Engineer: The target is the bacterial ribonuclease VapC: MNILVYAFREDCKDHEQYHTWLIDRLRGDEPVGYNGVIDSNFVRIVTQPKIFQPPSEPETAFTFLRDVRSAPVSTLVQEGPRHWEIFERLCLKAGARANLVPDAYIAALAMENGATLYTADRGFARFPGLRRQHPLEDI

The starting binder is a nanobody, numbered sequentially along its chain: QVQLQESGGGLVQAGGSLRLSCVASGRTLSYSRDVWFRQAPGKERKFVAAIILATIIYAESVKGRFTISRDNAKNTVHLQMNSLKPEDTAVYYCHSESYSTGKEYWGKGTQVTVSS

Co-folded model of the target and the binder:
């Protein structure tokens, strides 16, 4: 589950903690990366009536993303020349299939950019070489 | 039902200070876009200051004199107003927009009068 979802939806478990965490990161001095794949998946999830009742309106989801992206430390993280090679290797080495393929894509994005992936999804532990951390579990 | 209530207004001499508070009942303000507006008699409502996630924005006319802040524990947004001028005289309204629902909430306003 995208941690932006937890920071956005008040009815998510530990929402207040994720929201506070996000605010603290955005007010800090370290860059916070954003990407269209991650953000589009956020919009998909929060507008899904099978997941949230009532589902969010797309306008509120995009307003939240715009405000996050506008923070001074927010920076665009994009696929570079080596992303595809890393992505392929992660898929083959970790056996990523179907629903795990998007996770490998995101992992490769973080690895190519030297970034730490903040996620509550323990499934990312399968990707060798990925630096990851749970937002609510400090070093 | 969510209700916003402003307080801290009053009469003050030019150069003085006031601290406005906006308290929400029924919901936490920390999950919203929070804005102060003001409306002078016979004028349109104007933006004063906002706190939007990590970003704080001020109208140019109040920059350096006013400070917006949020106290999540008390579910309160504050507007500290220093070096007040007669042109700051207005009814001050707090406004909140929930990220998750998109619902907007307005307070009833609090009068600020700055005399020379």
């Amino acid at each position: 589950m995208n941690i932006l979802v937890y920071a956005f939806r008040e009815d998510c478990k530990d929402h207040e903690q994720y929201h506070t965490w996000l605010i603290d990161r955005l007010r800090g001095d370290e860059p916070v990366g954003y990407n269209g794949v991650i953000d589009s998946n956020f919009v998909r999830i929060v507008t899904q009536p099978k997941i949230f009742q009532p589902p969010s309106e797309p306008e509120t989801a995009f307003t939240f993303l715009r405000d996050v992206r506008s923070a001074p430390v927010s920076t665009l993280v994009q696929e570079g020349p080596r992303h595809w090679e890393i992505f392929e290797r992660l898929c083959l080495k970790a056996g990523a299939r179907a629903n795990l393929v998007p996770d490998a894509y995101i992992a490769a994005l973080a690895m190519e950019n030297g970034a730490t992936l903040y996620t509550a999804d323990r499934g990312f532990a399968r990707f060798p070489g990925l630096r990851r951390q749970h937002p609510l579990e400090d070093i | 039902q969510v209700q916003l209530q402003e307080s801290g207004g009053g009469l003050v001499q030019a150069g003085g200070s006031l601290r406005l508070s906006c308290v929400a009942s029924g919901r936490t303000l920390s999950y919203s876009r929070d804005v102060w507006f003001r409306q002078a008699p016979g004028k349109e409502r104007k933006f004063v200051a906002a706190i939007i996630l990590a970003t704080i924005i001020y109208a140019e006319s109040v920059k350096g004199r006013f400070t917006i802040s949020r106290d999540n524990a008390k579910n309160t947004v504050h507007l500290q107003m220093n070096s007040l001028k007669p042109e700051d005289t207005a009814v001050y309204y707090c406004h909140s927009e929930s990220y998750s629902t998109g619902k907007e909430y307005w307070g009833k306003g609090t009068q600020v009068t700055v005399s020379s």

Analyst: All the structures and outcomes here are computed predictions, and none has been measured in an experiment.

Engineer: With the starting nanobody as the template, what does Y99V do? Y99, in CDR3, rests against the target's F8, T63, F64 and D67, and hydrogen bonds to D67.

Analyst: Predicted binding is weaker, and the variant has no reliable placement on the target. Valine is short and cannot offer that side-chain hydrogen bond, so it probably gives up both the ring's reach and its polar anchor.

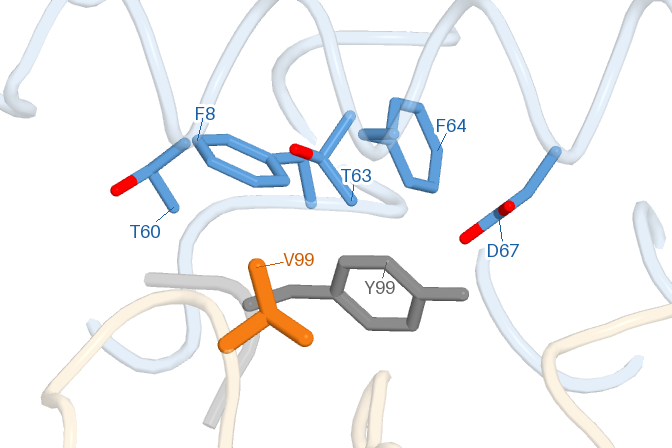
Y99V near target F8, T63, F64 and D67, with the old side chain gray, the new one orange and target residues blue. Dashes in these pictures mark polar contacts in a single prediction; only those that persist from model to model count as bonds in the text.

Engineer: What about I51W with A54M, both in CDR2? I51 only grazes the target's R27, while A54 sits against its L26 and R27.

Analyst: The pair is predicted to bind worse, with an uncertain binding position. Two larger side chains may crowd the loop against that target helix, but I can't separate their effects.

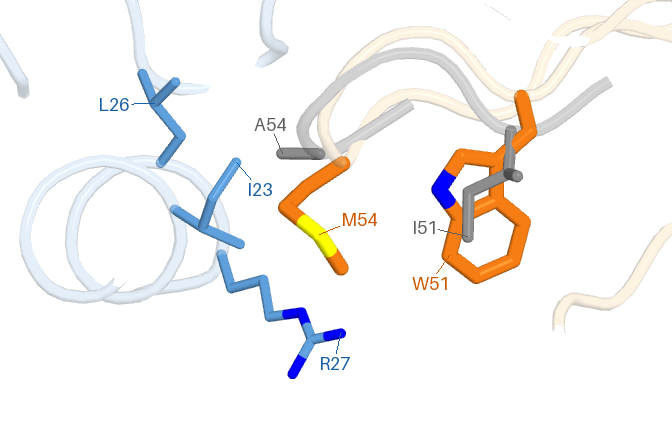
I51W and A54M beside target I23, L26 and R27.

Engineer: Y99F keeps the ring that meets the target's F8, T63 and F64, and removes the hydroxyl that bonds to D67. How does it fare?

Analyst: It is predicted to bind worse, and no dependable complex emerges. Since only the hydroxyl is missing, I infer that a ring alone is insufficient here and that the bond to D67 matters.

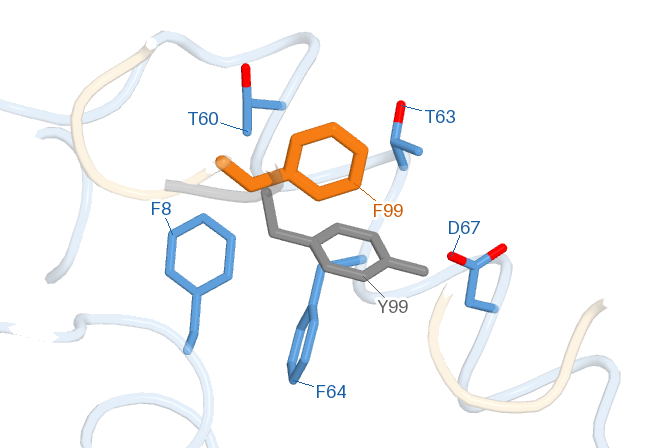
Y99F with target F8, T63, F64 and D67.

Engineer: Further along CDR3, G102 just brushes the target's T60. What happens with G102Y?

Analyst: Predicted binding weakens, and the docking is too uncertain to read contacts from. Tyrosine may not fit there, or the loop may need a backbone shape that glycine adopts more easily.

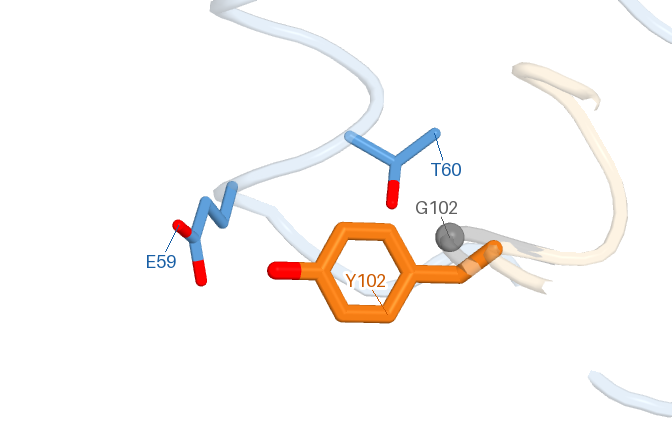
G102Y near target E59 and T60.

Engineer: Suppose Y99F, at the target's D67 and neighboring phenylalanines, comes with R33I. R33, in CDR1, touches the target's T63 and forms a salt bridge with D67.

Analyst: That variant is also predicted to bind worse, without a settled position. It removes two polar partners of D67, which could leave the carboxylate poorly satisfied. Y99F is unfavorable alone, though, so the share of R33I is unknown.

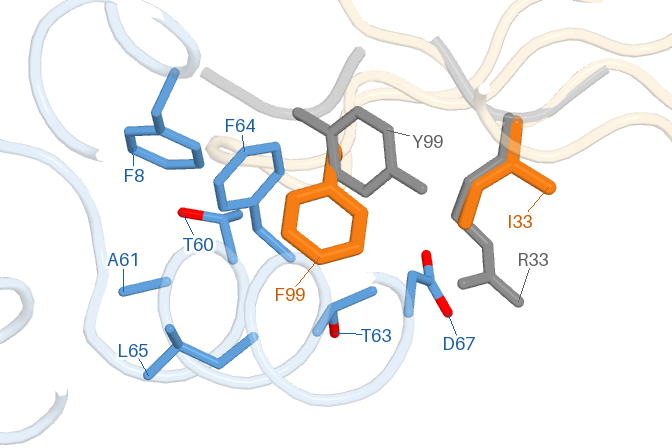
R33I and Y99F, laid onto the template's pose, near target F8, T63, F64 and D67.

Engineer: And Y99N with S100A? Besides Y99's ring contacts and bond to D67, this affects S100, which lightly touches the target's F8, R9, E10, S56 and T60.

Analyst: Predicted binding is weaker, with no trustworthy arrangement of the two chains. Asparagine can donate a hydrogen bond, but probably lacks tyrosine's reach and broad surface. S100A could contribute too.

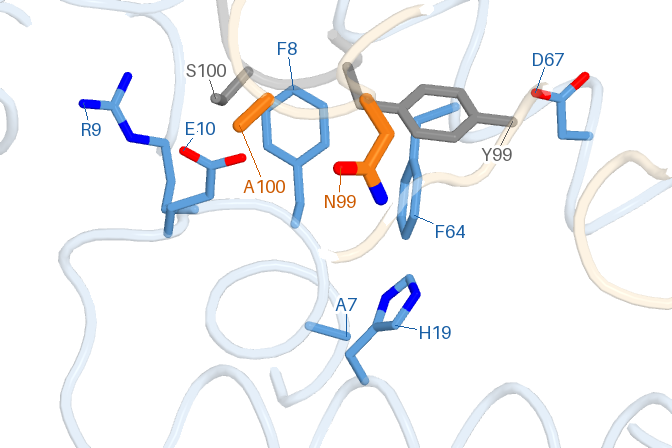
Y99N and S100A near target F8, R9, E10, F64 and D67.

Engineer: In CDR1, Y31 lies against the target's E10, H15, E16 and H19. What does Y31E give?

Analyst: A variant predicted to bind worse, whose contacts can't be assigned reliably. It loses a broad ring and would put a negative charge near two target glutamates. Either could be costly.

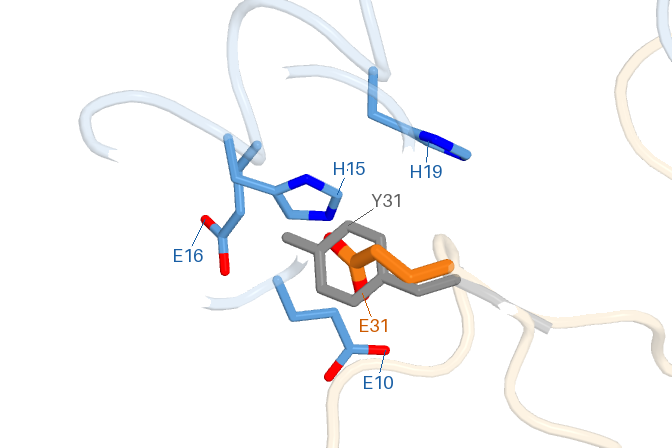
Y31E among target E10, H15, E16 and H19.

Engineer: What if that same Y31E, at the glutamate and histidine patch, is paired with I52H? I52, in CDR2, leans on the target's D67.

Analyst: Again predicted binding is weaker and the placement unclear. Histidine shows no sign of rescuing Y31E, but this says little about I52H alone. The starting nanobody remains the template.

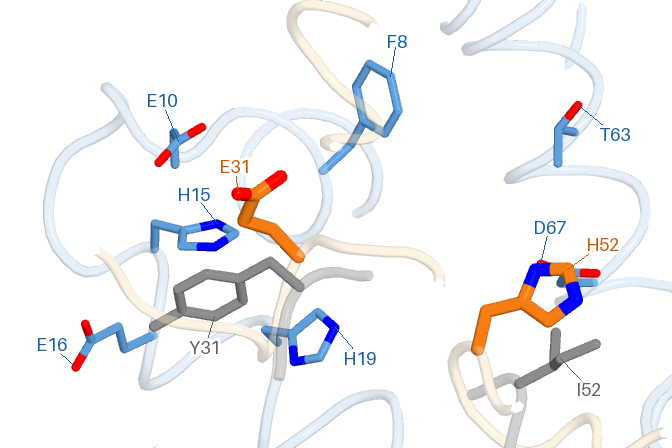
Y31E and I52H with target E10, H15, E16, H19 and D67.

Engineer: How about E97R with S100D in CDR3? E97 has no steady target contact, and S100 only skims the target's F8, R9, E10, S56 and T60.

Analyst: This variant is predicted to bind better and becomes the template. R97 forms a salt bridge with the target's E59. D100 settles against the target loop at R9 and E10, making a salt bridge with R9 and a hydrogen bond to the E10 backbone. The new charge pairs plausibly outweigh D100's closeness to the acidic E10 and D11, and the loss of binder R33's contact with T63. This variant alone cannot divide the credit.

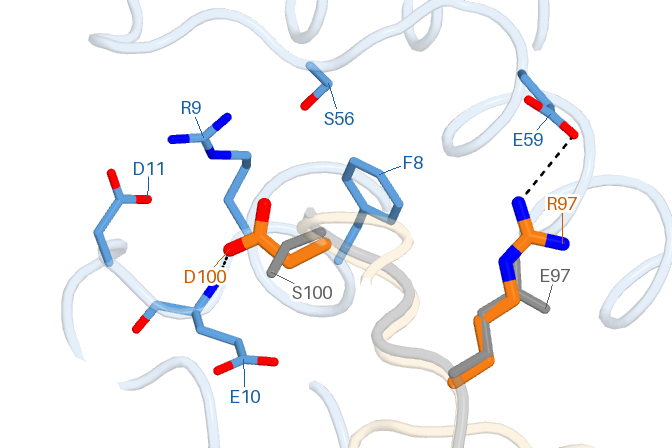
E97R and S100D with target R9, E10, D11 and E59.

Engineer: On that template, what do Y31V and A54W do? Y31 covers the target's E10, H15, E16 and H19, and A54 meets its L26 and R27.

Analyst: Predicted binding is much weaker, and the complex has no well-defined geometry. Valine may leave a gap where the ring was, while tryptophan may be too large against the helix. Either or both could be responsible.

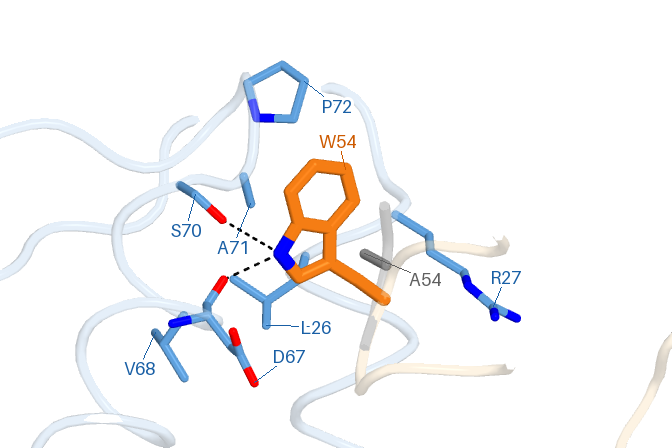
A54W near target L26, R27, D67 and V68.

Engineer: Does G102Y behave differently now that R97 and D100 are present? The glycine has only a glancing contact with the target's T60.

Analyst: It is still predicted to bind worse, with no convincing placement. The same result on two templates suggests that this position needs to stay small or flexible, although tyrosine is the only replacement tried.

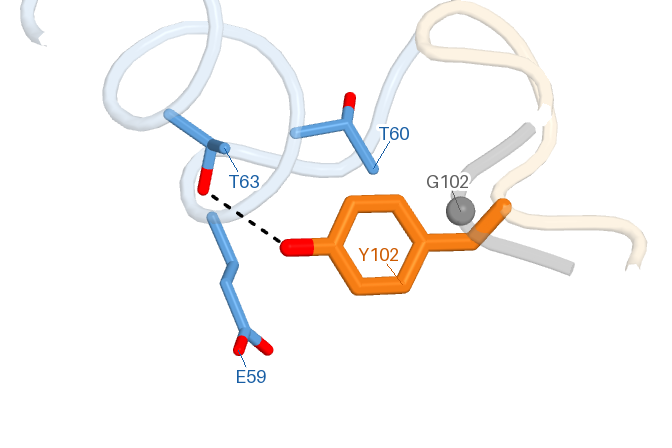
G102Y alongside target E59, T60 and T63.

Engineer: R97 makes the salt bridge to the target's E59. What is the effect of R97H?

Analyst: Predicted binding is weaker. The salt bridge disappears, and H97 only brushes the target's T63. Histidine is shorter and mostly uncharged at neutral pH, so arginine's reach and charge appear useful in their own right. The template keeps R97.

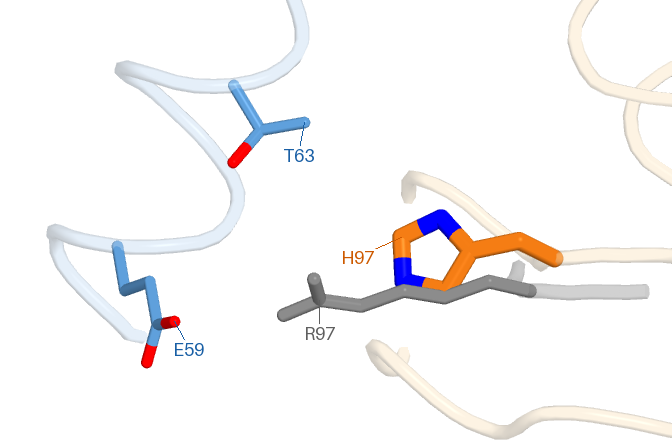
R97H near target E59 and T63.

Engineer: What about I52L, at the CDR2 residue resting on the target's D67?

Analyst: It is predicted to bind much better, so L52 joins the template. Leucine touches D67 just as isoleucine does. Elsewhere, binder R33 regains T63 but comes near the target's like-charged R66, D100 gains a backbone hydrogen bond with T60, and A54 loses the target's R27. Moving the side-chain branch may let the loops seat differently, but these contacts don't readily explain so large a gain.

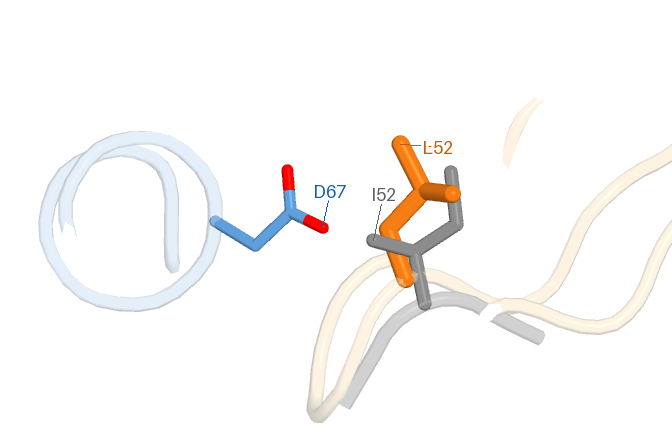
I52L next to target D67.

Engineer: D100 now has the salt bridge to the target's R9 and hydrogen bonds with E10 and T60. What if D100S restores the original serine?

Analyst: Predicted binding is far weaker. Serine still touches E10 and bonds to its backbone, but the R9 salt bridge and the T60 bond are gone, and binder Y99 loses the target's F8. Aspartate seems to contribute even with R97 in place, probably by securing CDR3 to the target loop.

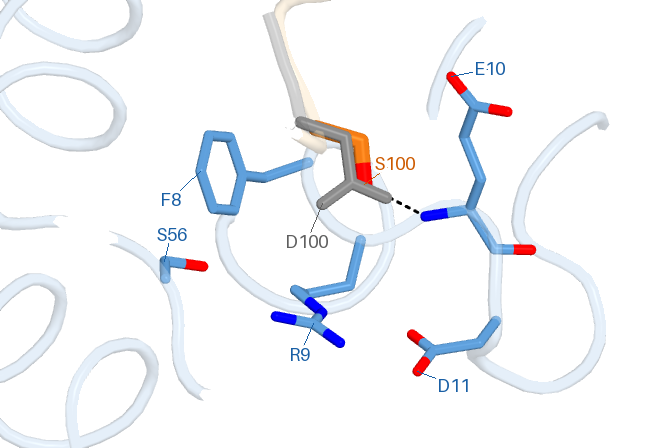
D100S with target F8, R9, E10 and D11.

Engineer: And Y31G, removing the side chain that lies across the target's E10, H15, E16 and H19?

Analyst: That variant is predicted to bind much worse. G31 makes only faint contact with E10, H15 and H19. Binder S98 gains a hydrogen bond to E10 and R33 is no longer close to the target's R66, but these changes evidently don't compensate. Together with Y31E, this suggests that the ring's broad surface matters, beyond any charge repulsion.

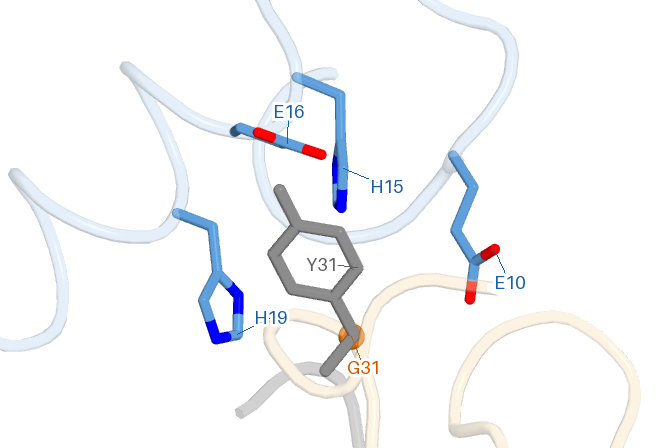
Y31G beside target E10, H15, E16 and H19.

Engineer: D100 pairs with the target's R9, yet also sits near its acidic E10 and D11. How does D100K fare?

Analyst: Predicted binding is much weaker, and the nanobody finds no reliable position. Despite the nearby acids, lysine is a poor substitute, probably because it cannot pair with R9 and may repel it.

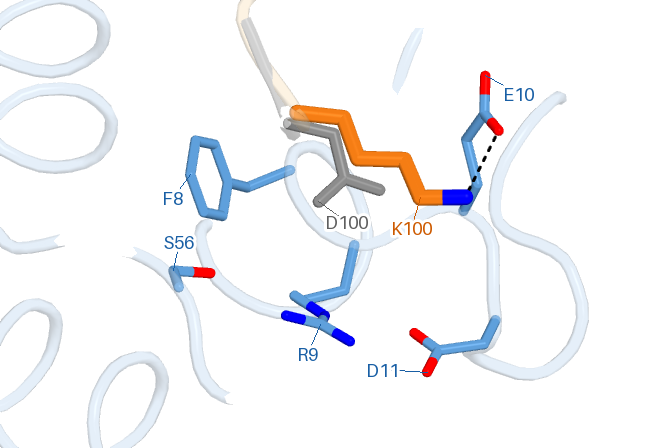
D100K near target R9, E10 and D11.

Engineer: D100N keeps roughly the shape of the residue that bonds with the target's R9, E10 and T60, without its charge. What happens?

Analyst: It too is predicted to bind far worse. N100 still touches E10, but loses the salt bridge and both hydrogen bonds. Binder A54 regains the target's R27, and framework R70 is no longer near that like charge, without making up the loss. Serine, lysine and asparagine all point to the negative charge as the important feature, so D100 stays.

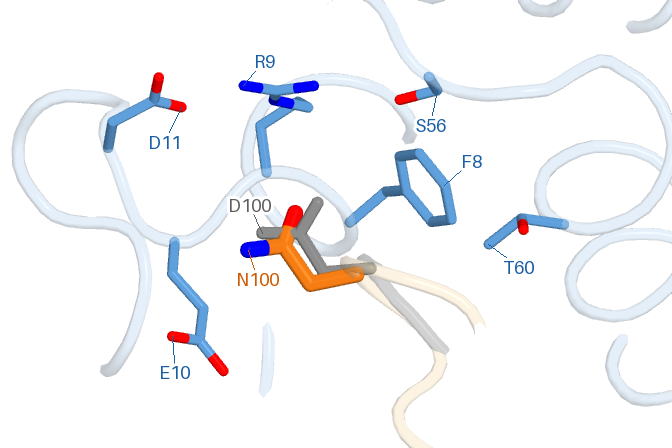
D100N with target R9, E10, D11 and T60.

Engineer: What does I56P do? I56 is in CDR2 and has no steady contact with the target.

Analyst: Predicted binding is stronger, and the edit is kept. P56 makes no steady contact either. Binder L53 gains the target's L26, while R33 loses T63. Proline may restrain CDR2 in a useful shape, though the contacts don't establish that.

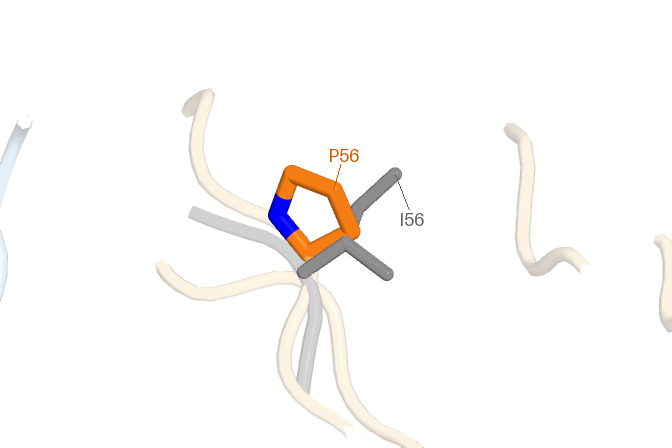
I56P, with no target residue close enough to be drawn.

Engineer: Which design comes out best overall?

Analyst: The one carrying I52L, I56P, E97R and S100D. It has a confidently modelled interface and is predicted to bind much better than the starting nanobody. Its sequence is: QVQLQESGGGLVQAGGSLRLSCVASGRTLSYSRDVWFRQAPGKERKFVAAILLATPIYAESVKGRFTISRDNAKNTVHLQMNSLKPEDTAVYYCHSRSYDTGKEYWGKGTQVTVSS

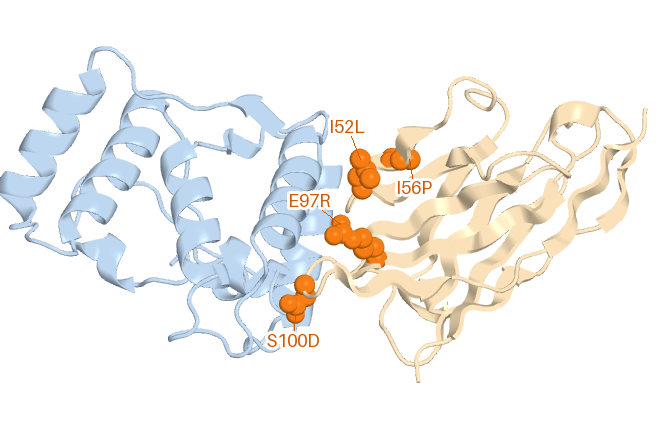
The whole final complex, with the target pale blue, the binder pale orange and side chains that differ from the start as orange spheres.

Engineer: So what does this target want from a binder?

Analyst: The predictions favor two binder tyrosines. Y31 spreads over the target's E10, H15, E16 and H19, and Y99 meets F8, T63 and F64 while hydrogen bonding to D67. They also favor well-placed charges: aspartate at 100 for the target's R9, and arginine at 97 for its E59. Binder R27 and R33 add salt bridges to E10 and D67, though neither is tested alone.

In CDR2, the predictions prefer leucine at 52 and proline at 56, possibly for their effect on loop shape. The unedited L53 supplies a hydrophobic contact with the target's I23, L26, F64 and V68.

They argue against replacing either tyrosine with a smaller residue, dropping the hydroxyl at 99, removing or reversing the charge at 100, and putting histidine at 97 or tyrosine at 102. Bulky residues at 51 and 54 also look unpromising, but that evidence comes only from paired edits.